# Substitutions in a minibinder against a Gillisia NlpE-like protein

The binder covers a mixed surface on the NlpE-like protein from Gillisia: a helix bearing acidic side chains, a loop with adjacent phenylalanines, and strands where isoleucines lie among charged residues.

Target sequence: MKIKLLFLCSLFFMASFCERNELPKNKNSLENETYVFLYFKSEKECLDAQPSDFFINCHSEISFLENGIAEIILTDIIWRGEYSIVKKNILVTFDDNIELPEETLVFQIINSNQIKRLDDNTIWNKMTGDSIWD

Starting binder, 94 residues: GLSQEEKEIFLKLFYKMRREMRRMGVTGRLPTEAFRFYKDRLKSAESDEEFVEVWREYLEEYVRPYFESEEAFEEFFERLKEPFREAYRALKAQ

All structures and outcomes here are computed predictions, and binding has not been measured. Each design is compared with the working design, the best one so far.

## 1. Gly28→Ile

Binder Gly28, in the loop between helices 1 and 2, forms a backbone hydrogen bond with target Ile78. Isoleucine here is expected to reduce affinity sharply. The binder can no longer be placed reliably, perhaps because the loop needs glycine's small size or backbone freedom. Gly28 stays.

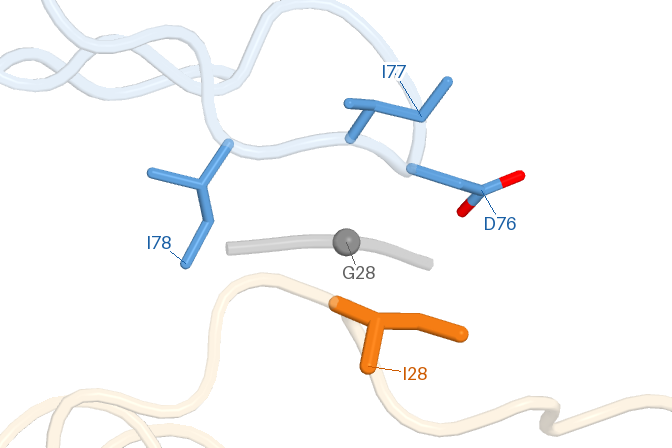
Gly28→Ile beside target Asp76, Ile77 and Ile78, with the old residue gray, the new one orange and the target's residues blue. Dashes in these pictures mark polar contacts in a single prediction; only those that persist from model to model count as bonds in the text.

## 2. Thr32→Ser

In binder helix 2, Thr32 rests against target Phe55 and hydrogen-bonds to its backbone. Expected affinity is essentially unchanged with serine. Both interactions persist, suggesting that threonine's methyl group adds little at this stage. The working design keeps Thr32.

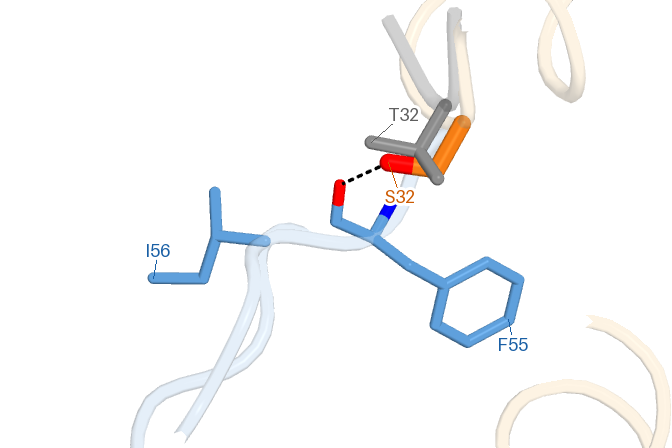
Thr32→Ser with target Phe55 and Ile56.

## 3. Leu11→Val

Leu11, in binder helix 1, also meets target Phe55. The substitution is expected to reduce affinity and is dropped. Valine touches target Leu47, Gln50 and Phe55, so the decline is not obvious from its contacts. Binder Lys7 does lose contact with Phe55, which may indicate a looser fit around the ring.

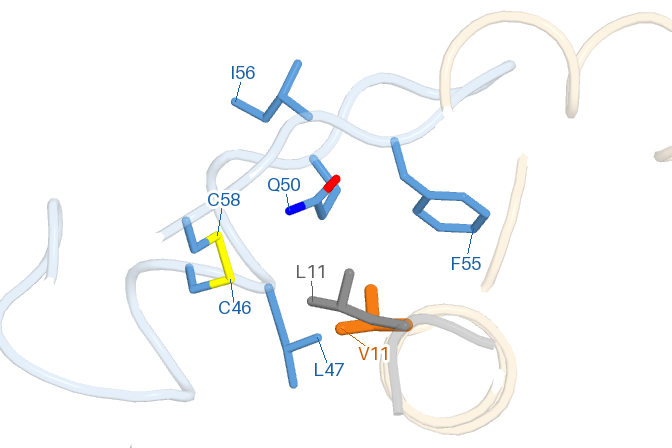
Leu11→Val near target Leu47, Gln50 and Phe55.

## 4. Phe14→Asp/Glu33→Tyr

Binder Phe14, in helix 1, lies against target Phe55, and Glu33, in helix 2, against target Phe54. Together the substitutions are expected to reduce affinity greatly, and no dependable complex emerges. Putting a carboxylate in a hydrophobic contact is a plausible cause, although neither change is tested alone. Both are discarded.

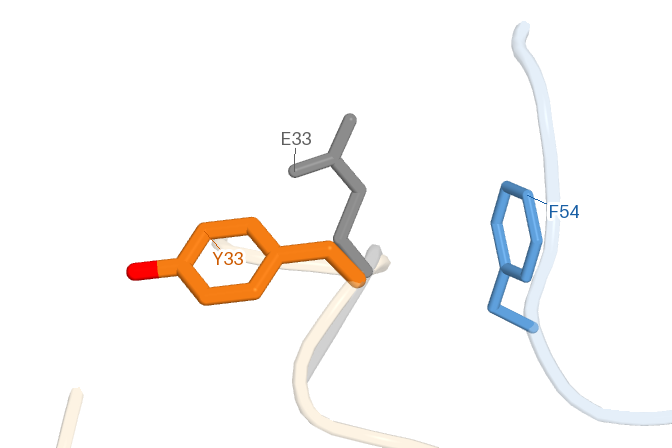
Glu33→Tyr beside target Phe54.

## 5. Arg18→Ile

From binder helix 1, Arg18 hydrogen-bonds to target Asn57 and touches Ile73 and Ile78. Isoleucine is expected to leave affinity about the same. It keeps the nonpolar contacts without the hydrogen bond, while binder Thr27 gains contact with target Trp79. The bond seems dispensable or compensated, but Arg18 remains.

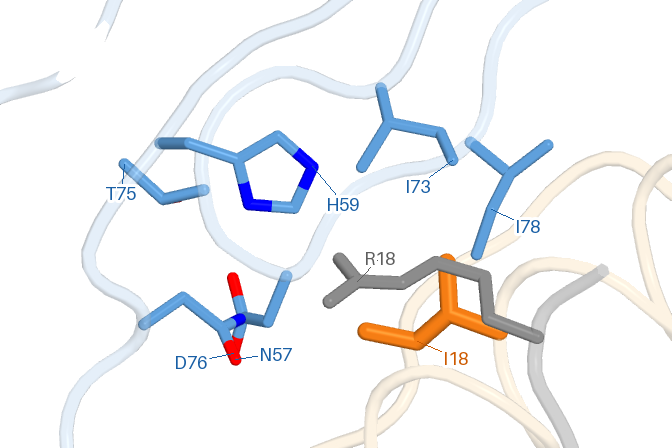
Arg18→Ile among target Asn57, Ile73 and Ile78.

## 6. Gly1→Ala

The binder's N-terminal Gly1 only grazes target Ser52. No appreciable change in affinity is expected. Alanine finds no lasting partner on the target, consistent with a peripheral position, and is not adopted.

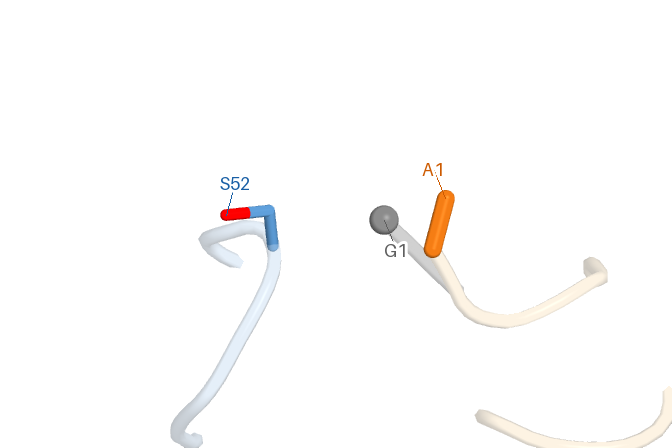
Gly1→Ala near target Ser52.

## 7. Phe35→Leu

Phe35, in binder helix 2, contacts target Phe54 and Phe55. Replacing it with leucine is expected to reduce affinity. Leucine reaches only Phe55, and binder Tyr15 separates from target Ile132. The broader aromatic side chain probably spans the phenylalanine pair better, and it is retained.

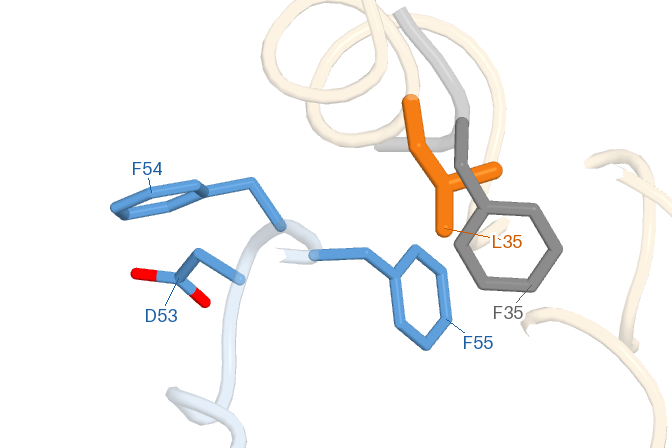
Phe35→Leu with target Asp53, Phe54 and Phe55.

## 8. Glu8→Arg

Binder Glu8, in helix 1, touches target Leu47 and the similarly charged Glu43. The charge reversal is expected to enhance affinity. Arginine has the same neighbors and forms no salt bridge, so relief of repulsion is the likely benefit. Arg8 enters the working design, where binder Glu33 now lies near another acid, target Asp76.

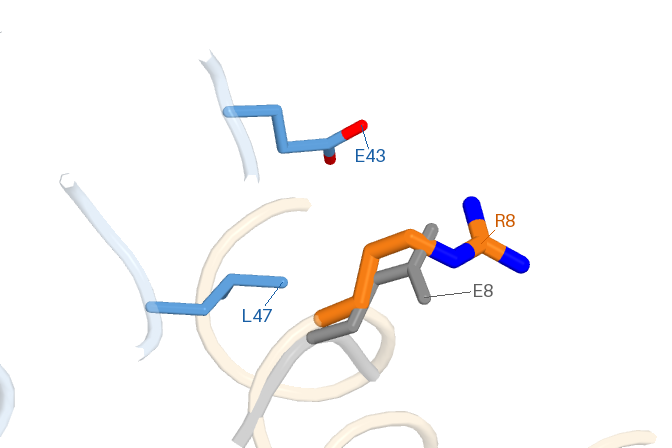
Glu8→Arg beside target Glu43 and Leu47.

## 9. Arg8→Asn/Glu33→Trp

Binder Arg8 contacts target Glu43 and Leu47, while binder Glu33 meets target Phe54 near Asp76. This pair is expected to reduce affinity and is set aside. Asparagine keeps only Leu47, and tryptophan merely brushes the surface. Lost packing at either position may outweigh a new salt bridge between binder Lys12 and target Glu43.

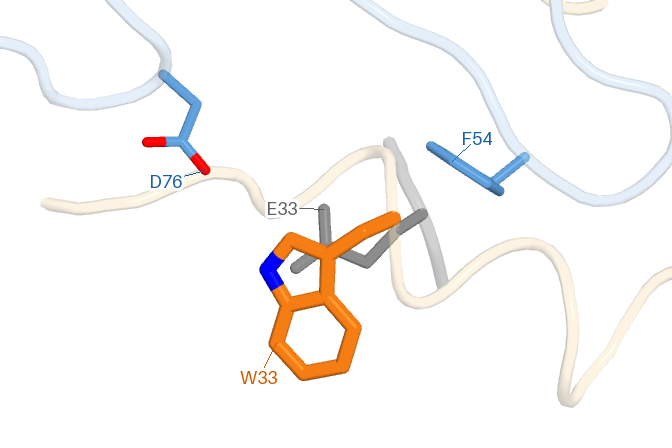
Glu33→Trp near target Phe54 and Asp76.

## 10. Arg18→Leu

In the working design, Arg18 hydrogen-bonds to target Asn57 and leans on Ile73. Leucine is expected to enhance affinity and is carried forward. It settles against target Ile73, Asp76 and Ile78, and binder Tyr15 gains a hydrogen bond to target Glu61. Since isoleucine gives no gain in design 5, shape probably matters beyond hydrophobicity, though the two backgrounds differ at position 8.

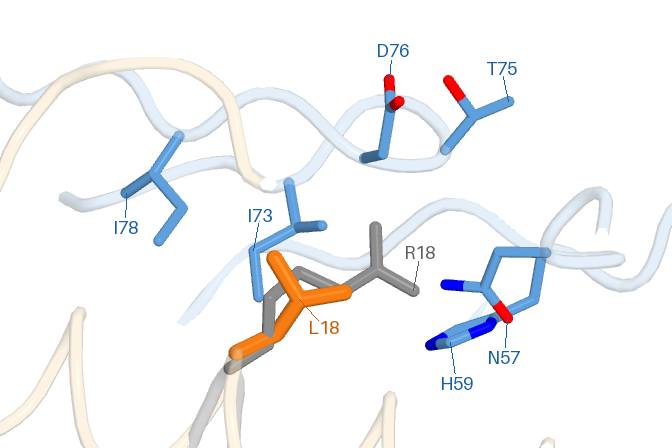
Arg18→Leu among target Asn57, Ile73, Asp76 and Ile78.

## 11. Leu30→Val

Binder loop residue Leu30 pairs its backbone with that of target Asp76. With valine, enhanced affinity is expected. The pairing holds, and new hydrogen bonds link the backbone of binder Thr32 to Asp76, and binder Lys39 to the backbone of target Ser52. The shorter, beta-branched residue may help seat the loop and helix 2. Val30 is kept.

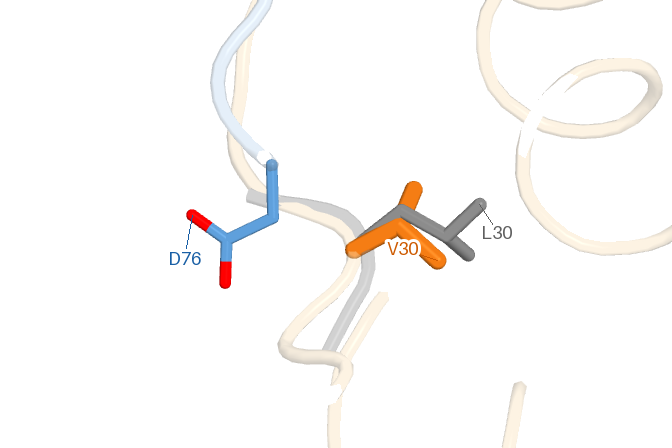
Leu30→Val beside target Asp76.

## 12. Gln4→Arg/Thr27→Glu

Gln4, in binder helix 1, touches target Leu47 and hydrogen-bonds to Asp48. Binder loop residue Thr27 lies over target Ile78, Trp79 and Arg80. The combination is expected to reduce affinity and is not kept.

Arg4 forms a salt bridge with Asp48 but approaches the positive target Lys44. Glu27 bonds to the Arg80 backbone but leaves Ile78 and Trp79. Either repulsion or altered loop packing could be responsible.

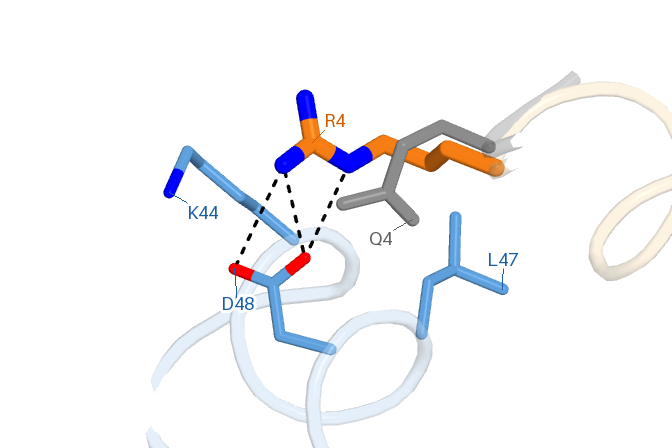
Gln4→Arg with target Lys44, Leu47 and Asp48.

## 13. Arg19→Tyr

Arg19, in binder helix 1, forms a salt bridge with target Glu61 in the starting design but now just skims target Asp130. Tyrosine is expected to reduce affinity. It contacts target Ile73 and hydrogen-bonds to Glu61, while binder Tyr15 gives up Glu61 and Ile132 for bonds to target Cys58 and His59. The tyrosines appear to compete for one site. Arg19 stays.

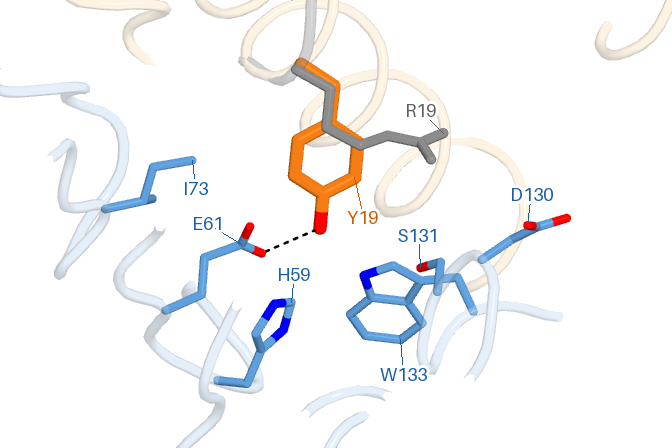
Arg19→Tyr near target His59, Glu61, Ile73 and Asp130.

## 14. Thr27→Ser/Glu33→Phe

Binder Thr27 covers target Ile78, Trp79 and Arg80, and binder Glu33 adjoins target Phe54. This design is expected to enhance affinity and becomes the working design. Serine trades threonine's packing for a hydrogen bond to the Arg80 backbone, while phenylalanine offers Phe54 an aromatic partner. Either could help, and their shares cannot be separated.

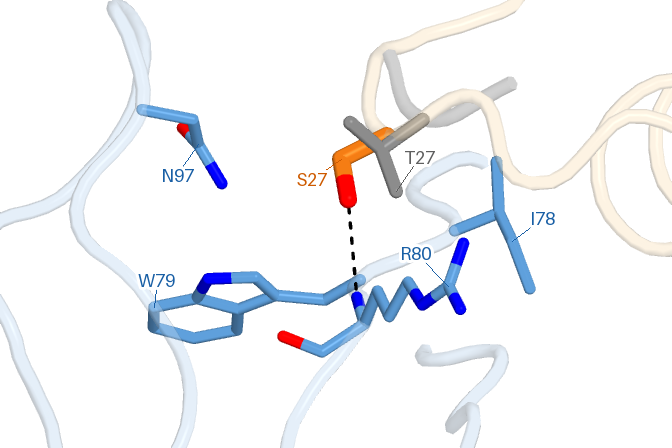
Thr27→Ser with target Ile78, Trp79 and Arg80.

## 15. Val30→Leu/Phe33→Gly

Binder Val30 bonds through its backbone to target Asp76, and binder Phe33 sits against target Phe54. A large reduction in affinity is expected. Leu30 preserves the backbone bond, but glycine hardly reaches Phe54. Binder Thr32 also loses its bond to Asp76, and binder Gln4 its contact with target Leu47. Undoing design 11 probably compounds the loss of the ring. Neither change is adopted.

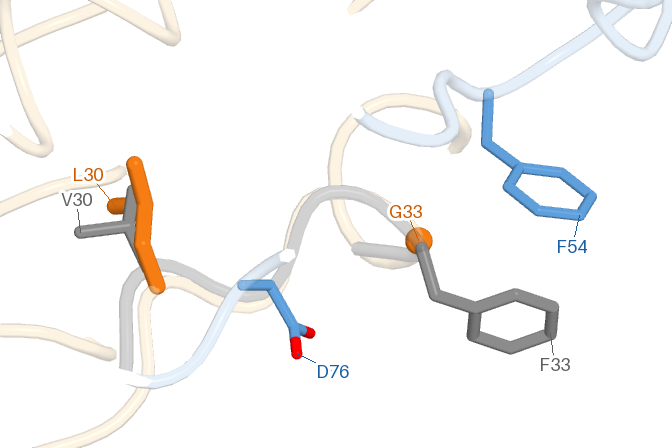
Val30→Leu/Phe33→Gly beside target Phe54 and Asp76.

## 16. Thr32→Ser/Phe33→Gly

Binder Thr32 engages target Phe55 and Asp76, next to the contact between binder Phe33 and target Phe54. These substitutions are expected to reduce affinity, so the working design stands. Serine holds Phe55, but the Asp76 bond disappears and glycine scarcely meets Phe54. Serine's neutrality in design 2 points toward glycine, which removes packing and tends to weaken helices, although that earlier background lacks the Asp76 bond.

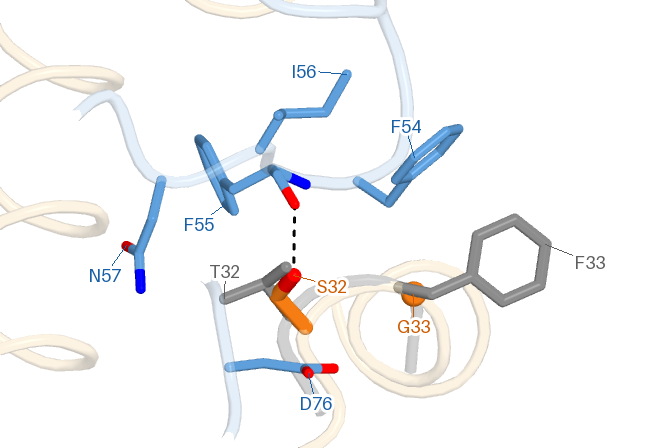
Thr32→Ser/Phe33→Gly with target Phe54, Phe55 and Asp76.

## What the predictions favor

The best overall is design 14, carrying Glu8→Arg/Arg18→Leu/Thr27→Ser/Leu30→Val/Glu33→Phe. Together these are expected to enhance affinity greatly over the start.

Final binder: GLSQEEKRIFLKLFYKMLREMRRMGVSGRVPTFAFRFYKDRLKSAESDEEFVEVWREYLEEYVRPYFESEEAFEEFFERLKEPFREAYRALKAQ

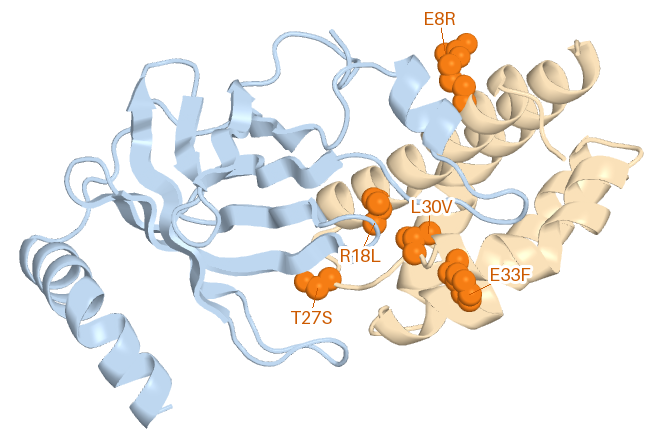
The final complex, with the target pale blue, the binder pale orange and side chains that differ from the start as orange spheres.

Around target Phe54 and Phe55, the predictions favor substantial hydrophobic side chains: binder Leu11, Phe35 and, on evidence from paired substitutions, Phe14 and Phe33. Over target Ile73 and Ile78 they favor leucine at binder position 18, with nearby Tyr15 and Arg22 supplying polar partners for target Glu61. Facing target Glu43, binder position 8 fares better as arginine than as glutamate. The binder loop grips target Ile78 and Asp76 through its backbone, and is best served by Gly28 and Val30 among the residues tried.

The predictions disfavor bulk at binder position 28, smaller side chains at 11 and 35, and tyrosine at 19. Less certainly, they also argue against aspartate at 14 and glycine at 33.